Mutating a nanobody against a TfoX/Sxy family protein

Target, a bacterial TfoX/Sxy family DNA transformation protein: MKQSELTQFRNIGKTVAKRLASINIKTFDDLAKVGSATAYQMLSADTGQRLPVCYYLYSLEGALQDRHWDDFSEEEKYQLRVAAGVVS

Starting nanobody (VHH): EVQLVESGGRLVRTGGSLRLSCAASGFISDIDLYGWFRQAPGKEREVVAAILLATDSIWHADSVKGRFTISRDNAKNTVYLQMNSLKPEDTAVYYCAAIRYDESLRRNTDYWGQGTQVTVSS

A model of the two together, with the target as the first chain:
């Protein structure tokens, strides 16, 4: 199976794709198997800071679902934040 | 289905070592990721280490790099977390997790163990 470039997917630009590659998430298949919440946590752990949820968490889930990052309902956004450990 | 059972958590002194084990059983042939997570009192759960099975890619959080090592024994269907140079801030309940991705539904299913307590005293 040919490797897919993550920048081909909605919401993922070169900056996010490069950061994902640094933690060995290089293809859509890698991202899908890790999941958006876990991938967000891995990226946040490597920077030592909480990353912006719209630019990372919602963008990653949107790439997996082929949805614009701002297209999630408030309930969906909340559930993503809970899964990613950025709510309390 | 999938069952995960952690073991090995206990009280240790700062600087000590522990090895956590996670025995996986059930329908595990298509698990895509195993990970170790931890939750300290008053904090949200955080990922510590992961192994992506399709590529054998291993990841560790920066806070534990050089001290913790995730590994896997395929023959025993067991995932390990070797924890060295333990610090009080490593005190948490440690959870083993497995993730299965369904390509047709574009969804993950997560499986979690019950957790094992690690307490690091000064």
């Amino acid at each position: 199976m040919k490797q897919s470039e993550l920048t081909q997917f909605r919401n993922i630009g070169k900056t996010v794709a490069k950061r994902l590659a640094s933690i060995n998430i290089k293809t859509f298949d890698d991202l899908a198997k890790v999941g958006s919440a876990t991938a967000y946590q891995m990226l946040s752990a490597d920077t030592g800071q909480r990353l912006p949820v719209c630019y990372y968490l919602y963008s990653l889930e949107g790439a997996l679902q082929d949805r614009h990052w701002d297209d999630f309902s408030e309930e969906e956004k909340y559930q993503l934040r809970v899964a990613a450990g950025v709510v309390s | 289905e999938v069952q995960l059972v952690e073991s090995g958590g206990r009280l240790v002194r700062t600087g000590g070592s522990l090895r956590l084990s996670c025995a996986a059983s059930g329908f595990i042939s298509d698990i895509d990721l195993y990970g170790w997570f931890r939750q300290a009192p008053g904090k949200e759960r955080e990922v510590v280490a992961a192994i992506l099975l399709a590529t054998d890619s291993i990841w560790h959080a920066d806070s534990v790099k050089g001290r913790f090592t995730i590994s896997r024994d395929n023959a025993k269907n067991t995932v390990y977390l070797q924890m060295n140079s333990l610090k009080p801030e490593d005190t948490a309940v440690y959870y083993c997790a497995a993730i299965r991705y369904d390509e047709s539904l574009r969804r993950n299913t997560d499986y979690w163990g019950q957790g094992t307590q690690v307490t690091v005293s000064s």

The site was a largely helical surface, with hydrophobic target residues I23, V34, M42 and A45 accompanied by charged D30, K33, D46 and R50. Numbering runs sequentially along each chain, without an antibody scheme. From the nanobody's CDR1, D32 and L33 rested on target K33 and V34, respectively. In CDR2, L52 met target D30 and V34, while W59 covered target I23, M42 and A45 and hydrogen-bonded to D46. In CDR3, Y101 lay against target A32 and K33, and N108 hydrogen-bonded to the A32 backbone. The framework added V47 against target Q41 and M42, and a salt bridge from E44 to target R50.

All structures and outcomes here were computed, not measured.

1. The first variant combined T to F at position 55 with Y to F at position 101, and ranked far lower than the starting design. Binder T55 had only grazed target D30, whereas Y101 lay against target A32 and K33. The variant could not be placed confidently, so there were no new contacts to inspect. Added bulk in CDR2, the missing hydroxyl in CDR3, or both could have been responsible.

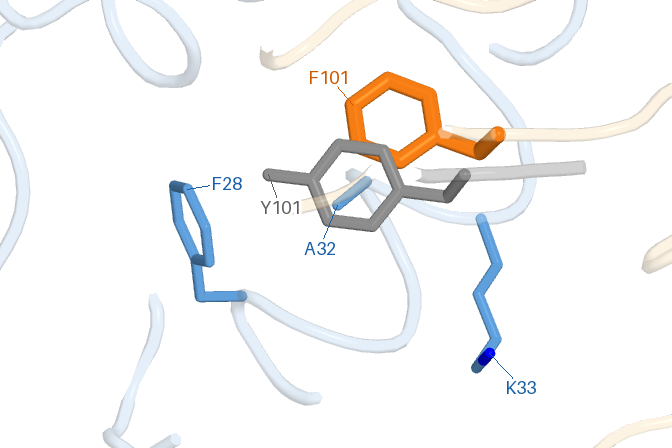
Y to F at position 101 beside target F28, A32 and K33, with the old side chain gray, the new one orange and target residues blue. Throughout, dashed lines are the polar contacts of just the one model drawn; some don't hold up in repeat predictions, and the text doesn't count them.

2. Together, S to H at position 57 and I to D at position 99 were predicted to weaken binding greatly. Both original residues were peripheral: S57 in CDR2 brushed target N24, and I99 in CDR3 brushed target K33, V34 and T38. No reliable pose emerged. Histidine may have been too large, or aspartate may have paid for shedding water near the nonpolar V34.

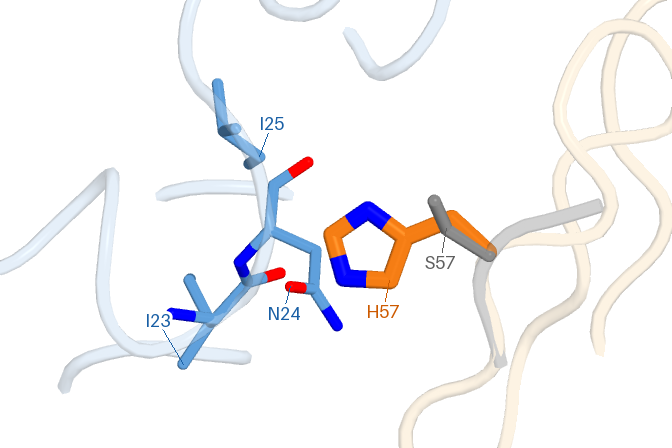
S to H at position 57, overlaid on the earlier design's pose, with target I23, N24 and I25.

3. With L to K at position 33, L to T at position 52 and R to T at position 106, predicted binding was sharply reduced. The two leucines had shared target V34, while R106 in CDR3 scarcely reached target L64. Replacing that hydrophobic cover with a charge and a small polar group was a plausible cause, although the placement was uncertain and no mutation was isolated.

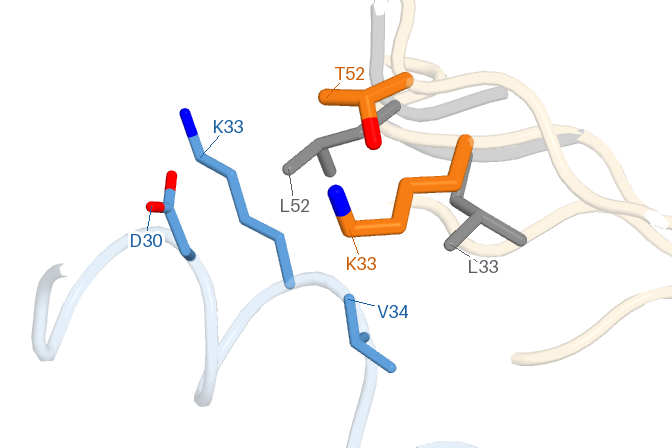
L to K at position 33 and L to T at position 52, overlaid on the earlier pose, with target D30, K33 and V34.

4. A variant carrying L to Q at position 33, I to S at position 58 and Y to W at position 101 ranked far lower, leaving the starting design as the incumbent. It had no dependable pose. Glutamine made the contact with target V34 polar, and tryptophan may have been too bulky for the place beside target A32 and K33. Binder I58 had hardly touched target N24, though it could have supported CDR2.

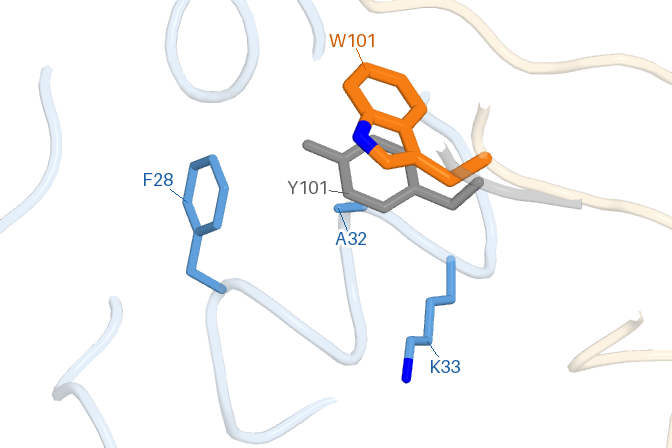
Y to W at position 101, superimposed on the earlier pose, with target F28, A32 and K33.

5. The single mutation D to Y at position 32 was predicted to strengthen binding, and this variant became the incumbent. Like the aspartate, the tyrosine lay against target K33. An aromatic ring offers a broad surface for the methylene groups of lysine, which may explain part of the gain. Elsewhere, binder S57 acquired a hydrogen bond to target N24, and binder I99 settled against target T38.

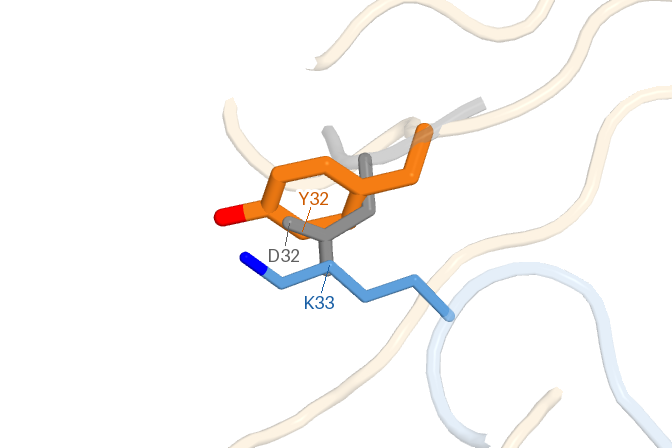
D to Y at position 32, with target K33.

6. Next came E to A at position 103 with D to Q at position 110, both in CDR3; the pair ranked higher and was carried forward. Binder E103, initially near the like-charged target D29, formed a salt bridge with target K33 in the incumbent, whereas alanine made no steady contact. Position 110 went from having no steady partner to resting on target A83 and hydrogen-bonding to its backbone. Glutamine is longer than aspartate and can donate a hydrogen bond, making it a plausible contributor, though neither mutation was tested alone. The gain came despite losing the salt bridge, the hydrogen bond from binder W59 to target D46, and binder I99's packing against target T38.

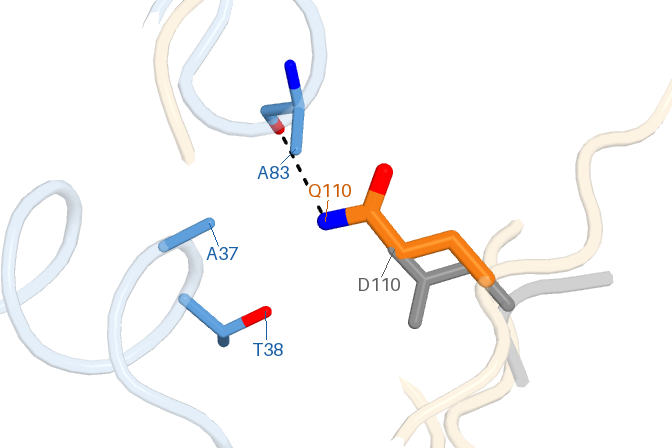
D to Q at position 110, with target A37, T38 and A83.

7. Changing Y to F at position 32 was expected to hurt badly. The tyrosine had leaned on target K33, and removing just its hydroxyl left no confident placement. A ring alone was apparently insufficient, but no hydrogen bond from that hydroxyl to the target had been identified, so the contacts did not explain the loss.

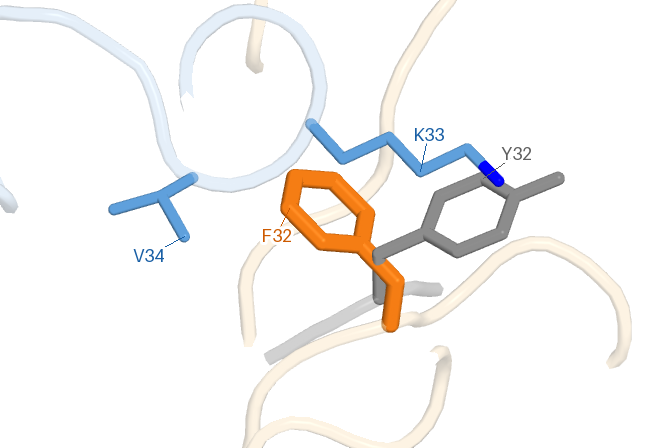
Y to F at position 32, with target K33 and V34.

8. On its own, A to D at position 54 ranked far below the incumbent. This CDR2 alanine had only skimmed target K33, and the aspartate formed a salt bridge with it. Packing was also gained between binder Y32 and target V34, and between binder I99 and target T38. However, binder L33, L52 and Q110 lost their packing against target T38, V34 and A83, respectively. The charge pair seemed to come at the expense of fit elsewhere.

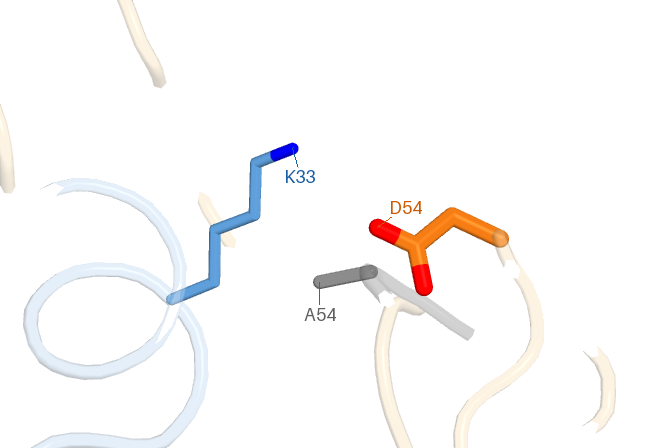
A to D at position 54, with target K33.

9. Predicted binding was greatly reduced by S to K at position 57. The incumbent's serine sat against target N24, and the lysine variant had no trustworthy pose. Along with the histidine in variant 2, this suggested little room for a large side chain, although the added charge could also have mattered.

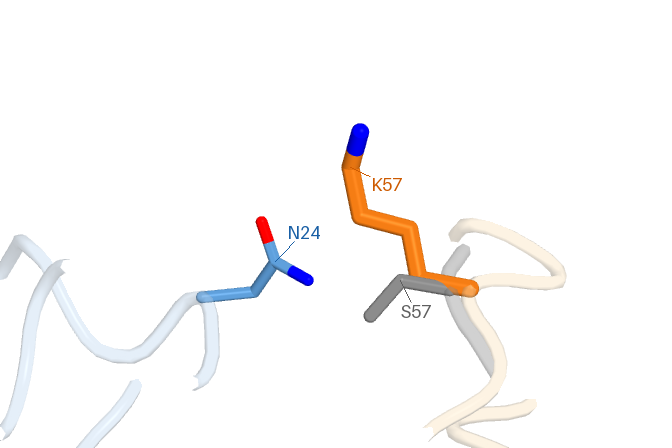
S to K at position 57, with target N24.

10. Pairing Y to E at position 32 with Q to W at position 110 gave a variant that ranked far lower. Its placement was unresolved. Glutamate removed the ring beside target K33, and tryptophan replaced the amide that had engaged the target's A83 backbone. Either loss could have outweighed any attraction between glutamate and lysine.

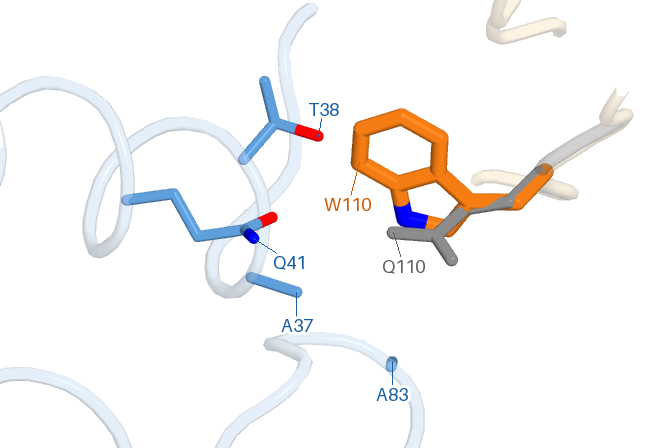
Q to W at position 110, overlaid on the earlier pose, with target A37, T38, Q41 and A83.

11. The mutation Y to V at position 101 was predicted to weaken binding severely. No reliable complex resulted, but a short, branched valine probably could not span target A32 and K33 as tyrosine had. Phenylalanine and tryptophan had also appeared here in much poorer variants, consistent with a preference for tyrosine itself, though both came with other mutations.

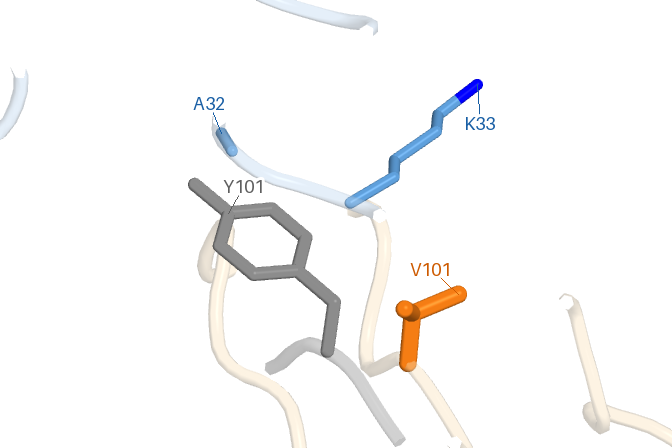
Y to V at position 101, with target A32 and K33.

12. In CDR2, L to N at position 52 and A to S at position 54 together ranked far lower. The leucine had covered target V34, while the alanine lay just within reach of target K33. Losing a hydrophobic partner for V34 was a reasonable explanation, as in variant 3, but there was no dependable pose to check it against.

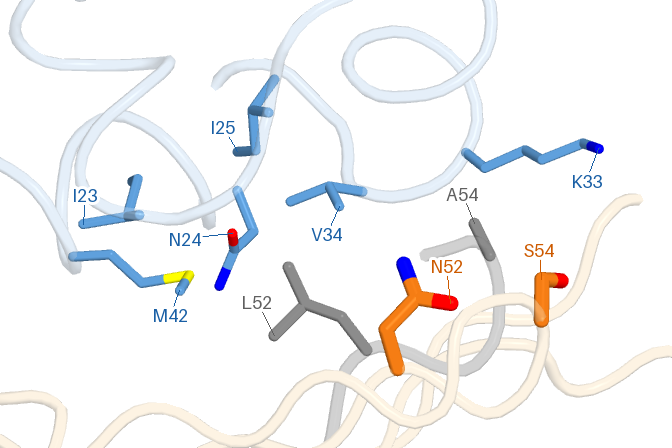
L to N at position 52 and A to S at position 54, superimposed on the earlier pose, with target I23, N24, I25, K33, V34 and M42.

13. The combination of Y to D at position 32, I to V at position 99 and Q to V at position 110 was expected to hurt greatly. The first mutation reversed variant 5, the second shortened a marginal contact with target K33, V34 and T38, and the third removed the amide facing target A83. With the placement uncertain, their shares could not be assigned.

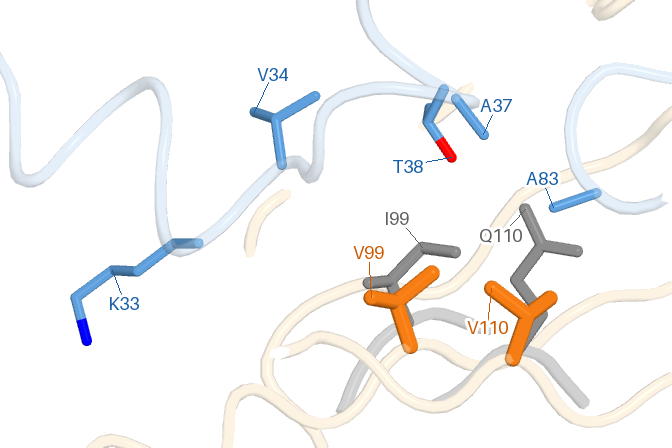
I to V at position 99 and Q to V at position 110, with target K33, V34, A37, T38 and A83.

14. After L to V at position 33, W to L at position 59 and N to M at position 108, predicted binding was much reduced. Binder L33 had contacted target V34 and T38, W59 had spread across target I23, M42 and A45, and N108 had hydrogen-bonded to the target's A32 backbone. No convincing pose remained. Leucine covers less area than tryptophan, and methionine lacks asparagine's amide, so several contacts may have suffered together.

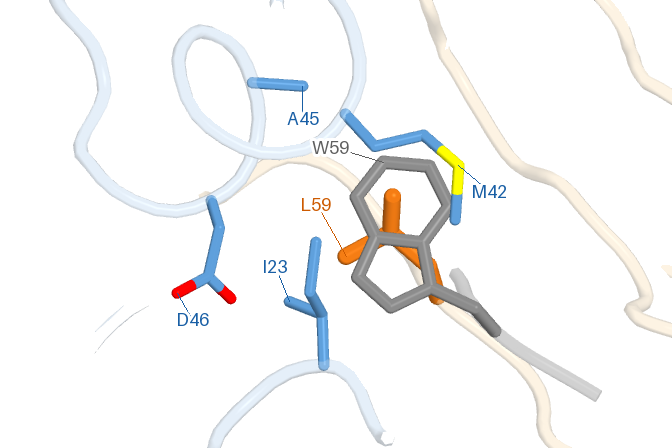
W to L at position 59, with target I23, M42, A45 and D46.

15. A variant with L to V at position 33, A to D at position 54 and T to I at position 55 ranked higher and became the incumbent. Binder V33 kept target V34 but gave up T38. D54 both packed against target K33 and formed a salt bridge with it, and I55 rested on target N24 and D30, which threonine had only brushed. Framework D62 also gained a backbone hydrogen bond with target D46. Since D54 alone had ranked far lower, its effect evidently depended on one or both companions. Perhaps they let the salt bridge form without disturbing binder L52 and Q110, whose packing survived this time.

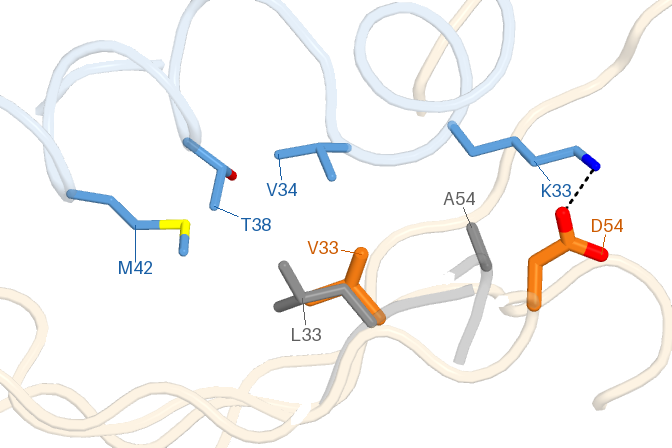
L to V at position 33 and A to D at position 54, with target K33, V34, T38 and M42.

16. Introducing V to L at position 33, I to K at position 55 and Q to D at position 110 was predicted to weaken binding greatly. L33 still touched target V34, and K55 retained both of isoleucine's contacts while adding a salt bridge to target D30. Binder I99 also gained packing against target T38, and N108 a hydrogen bond to the target's K33 backbone. The losses apparently weighed more: position 110 let go of target A83, L52 came off target V34, and D62 lost its backbone hydrogen bond. Binder D54 stopped packing against target K33 and lay near the like-charged D30.

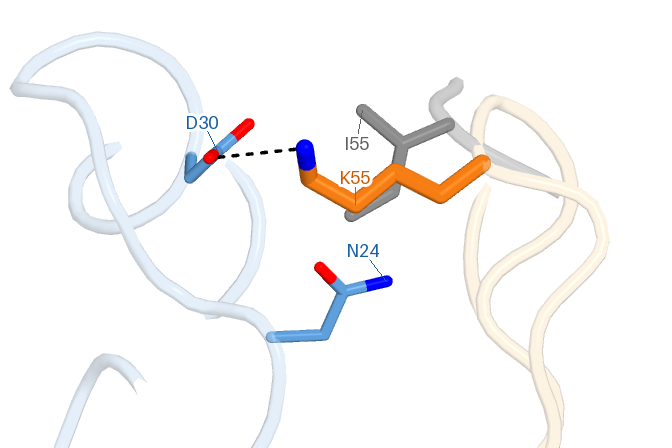
I to K at position 55, with target N24 and D30.

17. With I to N at position 55 and W to R at position 59, the variant ranked far below the incumbent. Asparagine kept only a glancing contact with target N24. Arginine still lay against target I23 and M42, adding a salt bridge to D46 and a hydrogen bond to the S22 backbone, but it no longer covered A45. Binder D54 lost its packing against target K33, and D62 lost its backbone hydrogen bond, though also its like-charge proximity to target D46. The new polar contacts seemed insufficient to repay the lost packing.

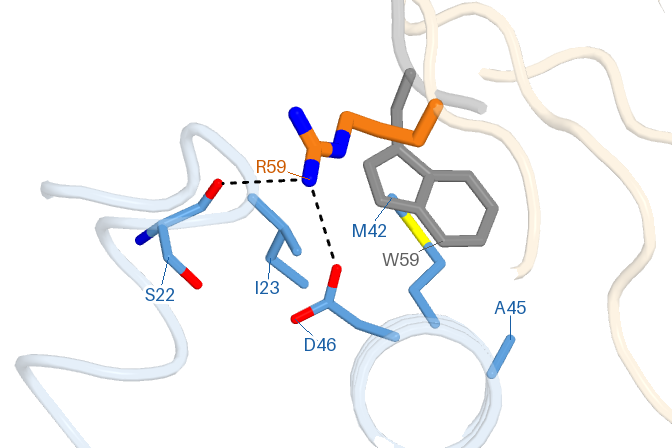
W to R at position 59, with target S22, I23, M42, A45 and D46.

The best design overall was variant 15, which accumulated Y32, V33, D54, I55, A103 and Q110. It ranked far higher than the start, and its predicted interface was moderately confident.

Final sequence: EVQLVESGGRLVRTGGSLRLSCAASGFISDIYVYGWFRQAPGKEREVVAAILLDIDSIWHADSVKGRFTISRDNAKNTVYLQMNSLKPEDTAVYYCAAIRYDASLRRNTQYWGQGTQVTVSS

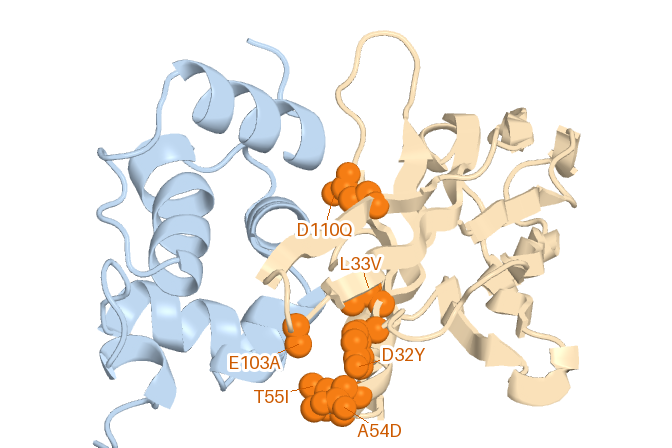
The whole final complex, with the target pale blue, the binder pale orange and side chains that differ from the start as orange spheres.

Against this target, the predictions favored close packing around A32, K33 and V34, supplied by binder tyrosines at positions 32 and 101 and aliphatic side chains at 33 and 52. They also favored tryptophan at 59 over target I23, M42 and A45, a small serine at 57 beside target N24, and amides at 108 and 110 for the target backbone at A32 and A83. Single mutations supported the choices at 32, 57 and 101; the rest were inferred from combinations, and the framework contacts were never mutated. Aspartate at 54 was favored only in company with valine at 33 and isoleucine at 55. The changes to avoid, by these predictions, were trimming the aromatic residues, making the partners of target V34 polar, enlarging position 57, and adding a salt bridge at the cost of the surrounding fit.